Client: My target is a bacterial L-2-amino-thiazoline-4-carboxylic acid hydrolase: MQTGAAQKMKTLGRNELKEILIRNWMTHDAMWFFHCLQECGIEKTNKINKAAVRAMGIIEIKRIQKALGIDKVEAFEDFKLLSDATWDIVKGKFMRFSYSYPAKNILRGDFENCFAYEGIKQLGAIERYQCAIFERIYGWFDGMGIKYSVSPQVEGCMMHTDGKCFREFTFNFDK

The starting design is a 73-residue minibinder: NMTKEEKEEELEEYQKIFQEMQMEVAALEQKIAEQAGSGSEELEELKEQLEEIKKKMRKLVEKIFELLFDLMD

Computed backbone of the complex, before any changes:
């Protein structure tokens, strides 16, 4: 029994290990949100959650840049390289989203389904929830040191209000 | 091995139970607030009931999120 488990651990692939870690992080995030909600209500929880997730985005993108040797993001091609790598690093199987580059200087992201929407709906808090999922992505852009605009402007949860969730980000690389 | 449909049904039942517990918590919190500062035995009993329901809610939320991971894979 112990030998079988030890051998199994040695054969776990890169993606299997990554999935375990991503699920562990999302579990902490969900339980942290719930306990904050119970202790201090939705308004304070939204504030705490958005701030923490924005900071995580800033910190993690700088870490990824360093790991990949990407010193500066000065052109859209630098951005695409870092963006593609970042999505590959952070995406778990339960994250049902897609992204594309419909034009130069534009990133489009779509959520087919959203774990946060589903979880917070289960907790009865979705009406007053303020989306923190995209705060992470805004944090990536802040950490890269690039300027951007986003459309549409969303208060709350777009999946809840519109039955679909997407954003388009437009960048200015001195053109 | 639960099917996707069985998991969805179980999640709906968990959500119903969670909502009922939220209503009980709100009612207990109101009664506790009305008796704040009394020091009565009833106040202490209400606080104990509130803590027990909150403990059950925490366990239920753990089950809800385990099931959500399974459903969204």
């Amino acid at each position: 029994m112990q030998t079988g488990a030890a051998q199994k651990m040695k054969t776990l692939g890169r993606n299997e290990l990554k999935e375990i870690l991503i699920r562990n992080w999302m579990t902490h995030d969900a339980m942290w949100f719930f306990h904050c909600l119970q202790e201090c209500g939705i308004e304070k929880t939204n504030k705490i959650n958005k701030a923490a997730v924005r900071a995580m985005g800033i910190i993690e993108i700088k870490r990824i840049q360093k790991a990949l040797g990407i010193d500066k993001v000065e052109a859209f091609e630098d951005f695409k390289l870092l963006s593609d790598a970042t999505w590959d690093i952070v995406k778990g199987k339960f994250m049902r989203f897609s992204y594309s580059y419909p034009a130069k200087n534009i990133l489009r992201g779509d959520f087919e389904n959203c774990f946060a929407y589903e979880g917070i709906k289960q907790l009865g808090a979705i009406e007053r929830y303020q989306c923190a999922i995209f705060e992470r992505i805004y944090g990536w852009f802040d950490g890269m040191g690039i300027k951007y605009s986003v459309s549409p402007q969303v208060e709350g949860c777009m999946m809840h209000t519109d039955g679909k969730c997407f954003r388009e980000f437009t960048f200015n690389f001195d053109k | 091995n639960m099917t996707k449909e069985e998991k969805e049904e179980e999640l709906e039942e968990y959500q119903k139970i969670f909502q009922e517990m939220q209503m009980e918590v709100a009612a207990l919190e109101q009664k506790i607030a009305e008796q704040a500062g009394s020091g009565s035995e009833e106040l202490e009993e209400l606080k104990e009931q509130l803590e027990e329901i909150k403990k059950k809610m925490r366990k239920l939320v753990e089950k809800i999120f385990e099931l959500l991971f399974d459903l969204m894979d």

How does it sit?

Consultant: All structures and outcomes here are computed, and none is measured. The binder has two helices. On the second, V61, F65, L68, F69 and M72 cover a largely hydrophobic target surface that includes M26, M31, F34, F94 and F115. On the first, Q15 and Q22 hydrogen-bond to the target backbone at K121 and L123. The binder's last residue, D73, forms a salt bridge with target R23.

Client: With that as the reference, what do R58->Y and V61->I do to the binder?

Consultant: Predicted affinity is lower. Tyrosine lies against target F34 and H35, as arginine does, while isoleucine keeps target F34 and L123 but loses M31. The extra bulk may fit poorly, though either swap could be responsible.

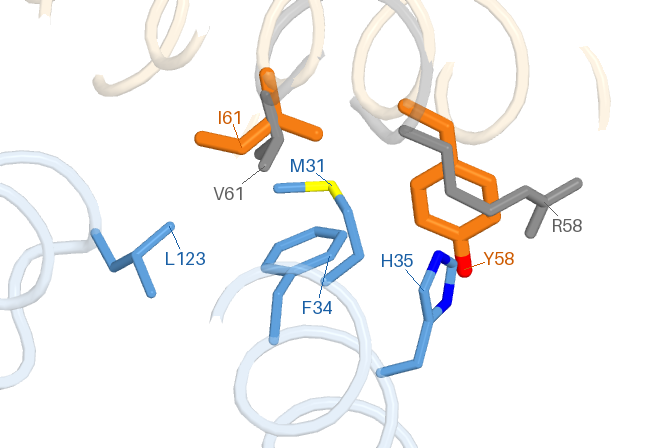
V61->I and R58->Y near target M31, F34, H35 and L123, with old side chains gray, new ones orange and target residues blue. Here and below, any dashes link polar atoms that lie close in one sampled model; the text follows the consensus of the predictions, so the two can differ.

Client: What about Q22->T, F69->Q and M72->I?

Consultant: This variant ranks lower. Threonine loses the hydrogen bond to target L123, and glutamine trades contact with target F94 for polar bonds. Isoleucine keeps only target F94 and F115, whereas the longer methionine also reaches N113, C114 and E118.

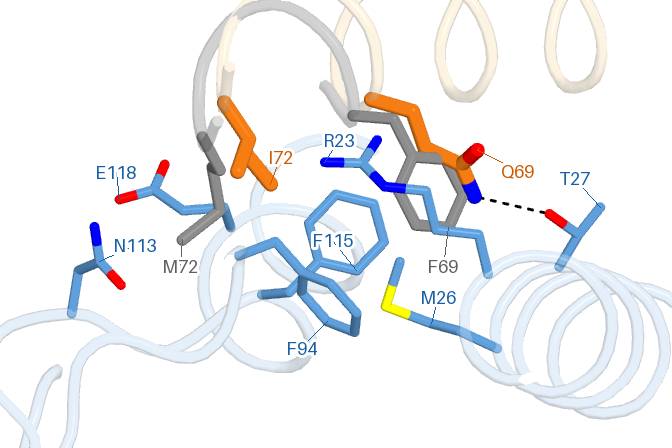
M72->I and F69->Q beside target R23, T27, F94 and F115.

Client: And L68->M with F69->M?

Consultant: The pair is predicted to be tolerated, ranking about level with the reference. Binder M68 extends to target G119 and Q122, while M69 gives up target T27 and F94. Both still cover target F115, as flexible, nonpolar side chains readily can.

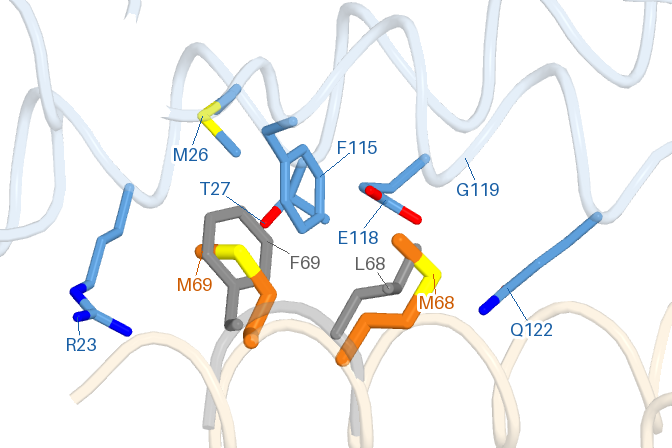
F69->M and L68->M around target M26, F115, E118 and Q122.

Client: How do Q22->P and F69->V fare?

Consultant: They are predicted to destabilize the complex. Proline cannot donate the hydrogen bond to target L123 and tends to distort helices; other first-helix contacts also disappear. The small valine falls short of target M26, T27 and F94.

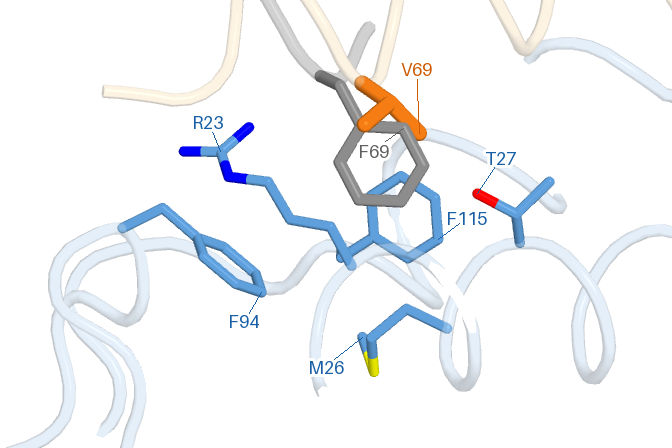
F69->V facing target R23, M26, T27, F94 and F115.

Client: What happens with F18->M, Q19->M and Q22->N?

Consultant: Predicted affinity is higher, and this becomes the reference. Binder M18 keeps target L123 but loses F34, M19 grazes target G124, and the shorter N22 preserves the bond to the target's L123 backbone. These contacts don't explain the gain, and no swap can be credited alone.

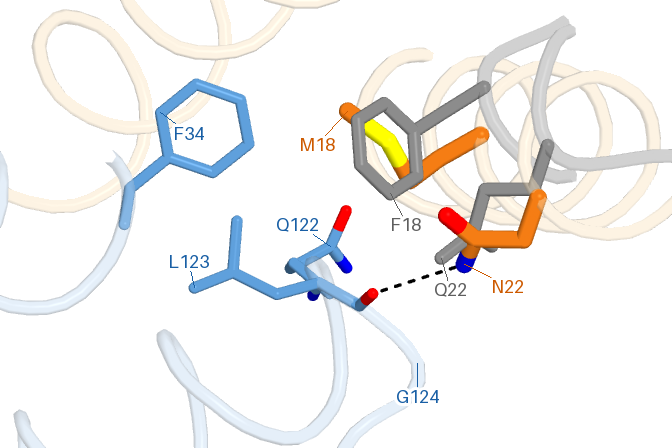
F18->M and Q22->N near target F34, L123 and G124.

Client: What does L68->A do?

Consultant: It is predicted to be damaging. Leucine rests against target F115 and E118, whereas alanine only brushes target Q122. Binder L11, Q15 and V61 lose contacts too, suggesting that a larger side chain here helps seat both helices.

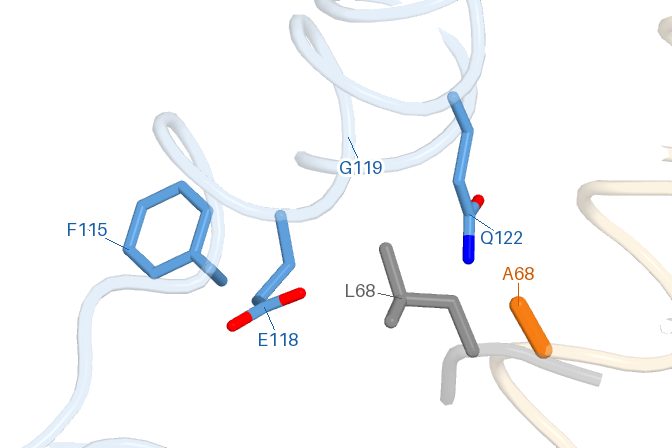
L68->A beside target F115, E118 and Q122.

Client: And R58->F, V61->N and I64->Y together?

Consultant: The variant ranks far lower. No reliable bound arrangement emerges, so its contacts can't be described. Phenylalanine cannot make arginine's hydrogen bond to target Q38, and asparagine is a polar replacement for a valine nestled among target M31, F34 and L123. Either might contribute.

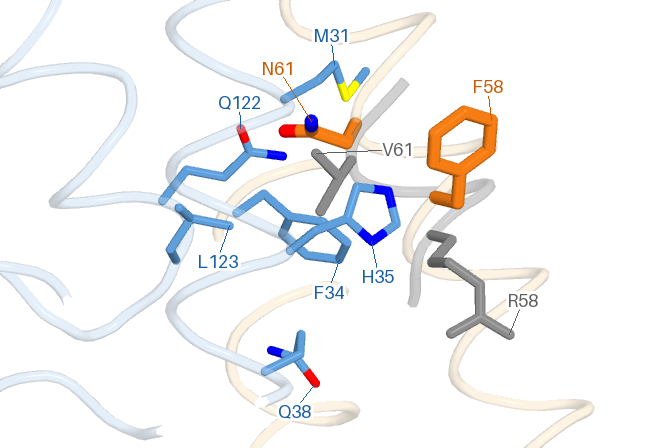
V61->N and R58->F with target M31, F34, H35 and Q38.

Client: What about Q15->H with F69->Q?

Consultant: The predicted effect is neutral. Histidine bonds to the target backbone at Q122 instead of K121. Glutamine stays against target M26 and F115 and hydrogen-bonds to the hydroxyl-bearing T27, which may offset losing the aromatic ring.

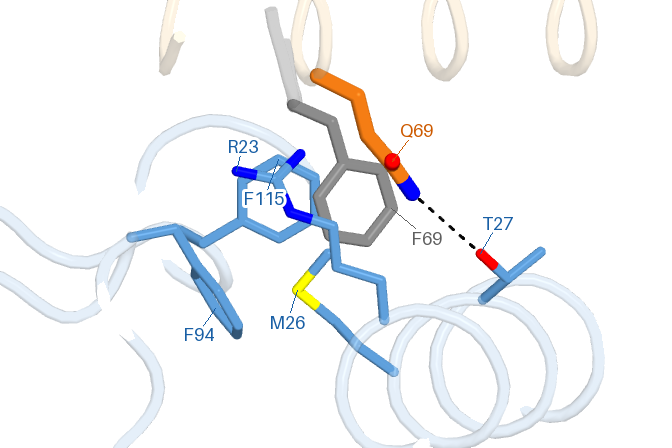
F69->Q near target M26, T27 and F115.

Client: How about N22->T, F65->V and F69->V?

Consultant: The predicted effect is strongly negative, with no dependable placement on the target. In the reference, binder F65 spans target A30, M31, F115, G119 and L123, with F69 alongside. Shrinking both probably hollows out the hydrophobic center, and the bond from binder N22 may go too.

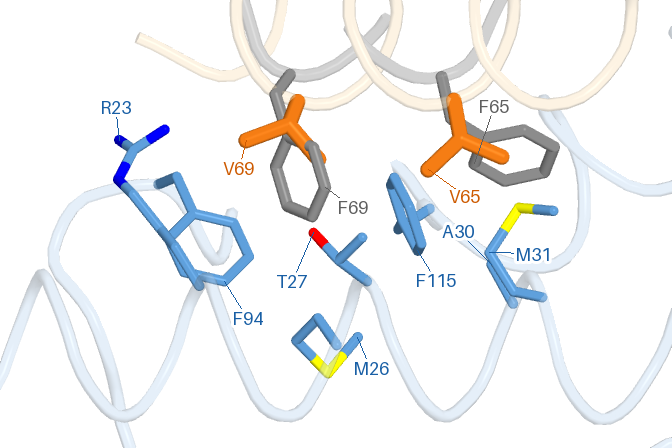
F65->V and F69->V with target M26, A30, M31 and F115.

Client: What comes of F65->A, F69->I and M72->H?

Consultant: Predicted affinity is much lower. Alanine hardly reaches target M31 and F115, and isoleucine retains only target R23 and F115. Histidine bonds to target E118 but abandons F94 and F115. Much of the nonpolar contact is gone.

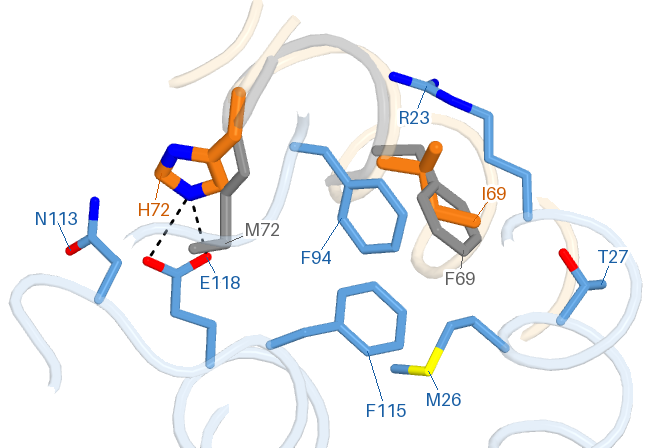
M72->H and F69->I around target R23, F94, F115 and E118.

Client: And F69->I alone?

Consultant: It ranks about the same as the reference. Isoleucine holds target R23, F94 and F115 while releasing M26 and T27. The previous variant's large drop therefore probably involves F65->A, M72->H or both.

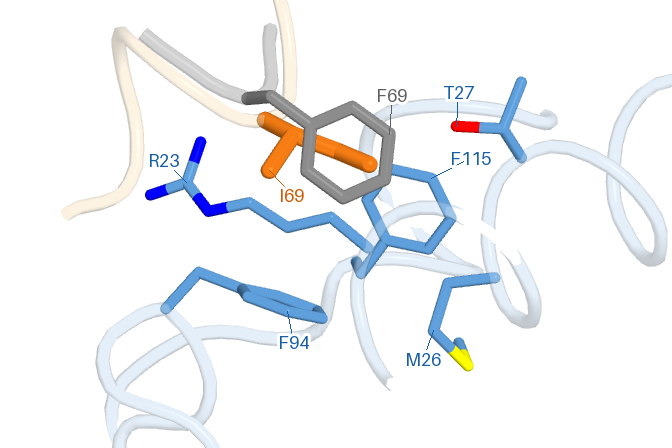
F69->I facing target R23, F94 and F115.

Client: What does M57->Q do?

Consultant: It is predicted to stabilize the complex, and it joins the reference. Methionine only skims target F34 and Q38, whereas glutamine hydrogen-bonds to Q38. An amide seems better matched to this polar edge, even though binder V61 loses touch with target L123.

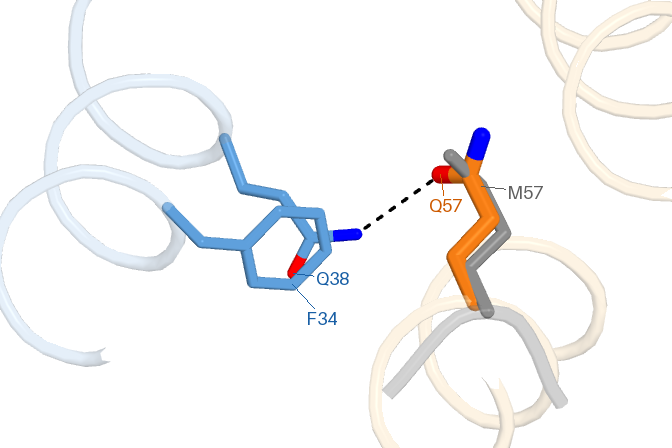
M57->Q beside target F34 and Q38.

Client: What about I64->L, L68->E and F69->W?

Consultant: They are predicted to be tolerated, with no clear change. Binder L64 loosens contact with target Q122. Glutamate still touches target F115 but brings negative charge close to target E118. Tryptophan keeps broad contact and hydrogen-bonds to target R23 and T27, possibly compensating.

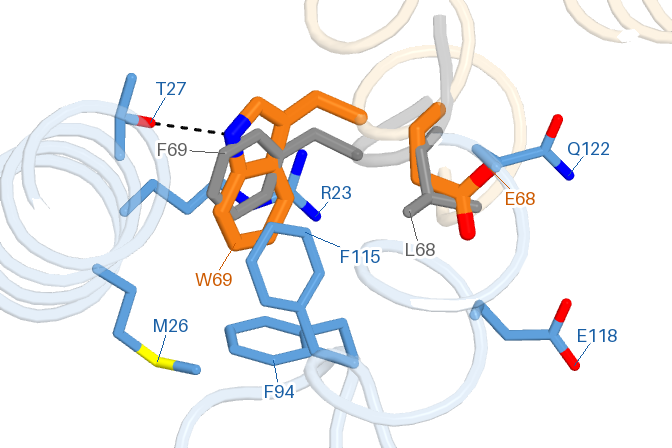
F69->W and L68->E near target R23, T27, F115 and E118.

Client: And K54->D?

Consultant: That swap is predicted to be severely damaging. In the reference, lysine lies along target Q38 and hydrogen-bonds with it, including to its backbone. Aspartate scarcely reaches Q38, and binder R58 also loses its hold on target F34 and Q38. Shorter reach and reversed charge, next to the target's acidic E39, are plausible causes.

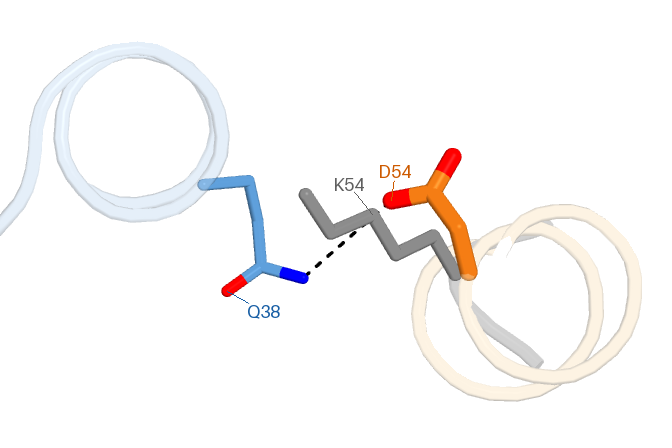
K54->D beside target Q38.

Client: How do K54->R, L68->K and F69->L compare?

Consultant: The combination ranks lower. Arginine preserves lysine's interactions with target Q38, so suspicion falls on the other swaps. Binder K68 keeps target F115 but loses E118, while L69 retains just a backbone hydrogen bond to target R23, leaving phenylalanine's pocket largely unfilled.

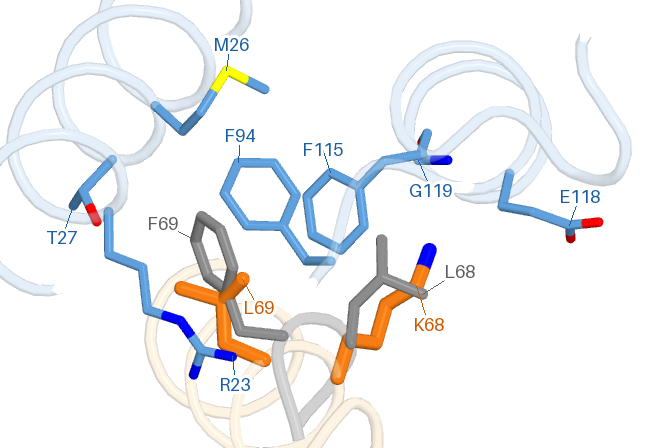
F69->L and L68->K around target R23, F94, F115 and E118.

Client: What happens with F65->M?

Consultant: Predicted affinity is essentially unchanged. Methionine keeps target A30, M31 and F115, exchanging G119 and L123 for M26 and T27. Given the variants carrying valine or alanine here, nonpolar bulk appears to matter more than a ring.

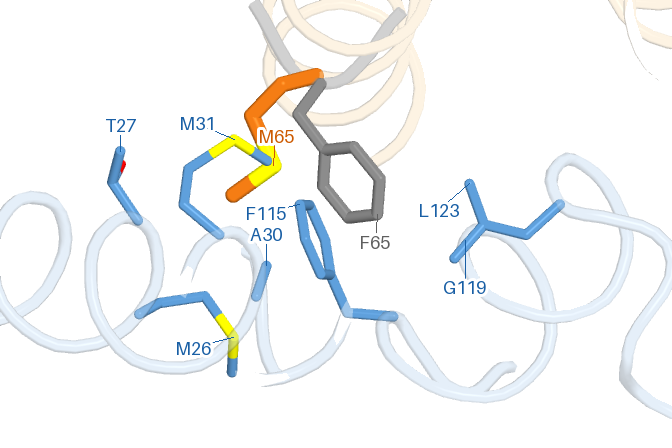
F65->M among target M26, T27, A30, M31 and F115.

Client: And L11->T with I64->Y?

Consultant: The pair is predicted to be advantageous and is carried forward. Threonine keeps leucine's contact with target Q122, while tyrosine loses isoleucine's and has no stable target partner. Binder Y14 now meets target Q122, and binder Q15 rests against target K121 instead of bonding to its backbone. The first helix may settle differently, but the contacts leave the gain unexplained.

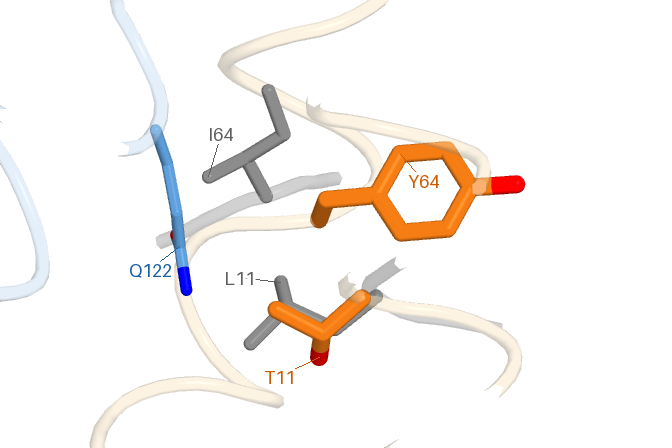
L11->T and I64->Y near target Q122.

Client: Which design comes out best overall?

Consultant: That last variant, which ranks far higher than the start and has a confidently predicted interface. It carries L11->T, F18->M, Q19->M, Q22->N, M57->Q and I64->Y.

Its sequence is: NMTKEEKEEETEEYQKIMMEMNMEVAALEQKIAEQAGSGSEELEELKEQLEEIKKKQRKLVEKYFELLFDLMD

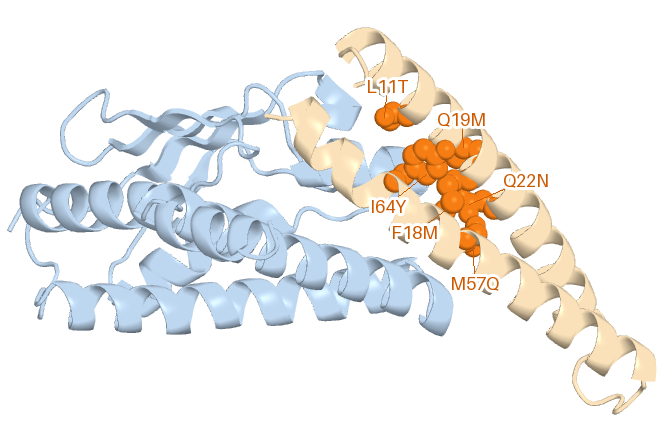
The final complex, with the target pale blue, the binder pale orange and side chains that differ from the start as orange spheres.

Client: So what does this target want from a binder?

Consultant: The predictions favor a hydrophobic center with hydrogen bonds at its edges. At binder position 65, that means a large nonpolar side chain, phenylalanine or methionine, against target M31 and F115. Position 68 needs enough length to reach target F115. Valine at 61 and methionine at 72 cover the flanks, although their replacements appear only in combinations. Position 69 is more forgiving: isoleucine is tolerated alone, and methionine, glutamine and tryptophan alongside other swaps.

Around target Q38, the predictions favor long hydrogen-bonding side chains: lysine at binder position 54, glutamine at 57 and arginine at 58. On the first helix, they favor an amide at 22 for the target's L123 backbone.

They argue against aspartate at 54 and alanine at 68. With less certainty, because other swaps accompany them, they also disfavor small residues at 65, valine or leucine at 69, aromatic rings at 58, and threonine or proline at 22.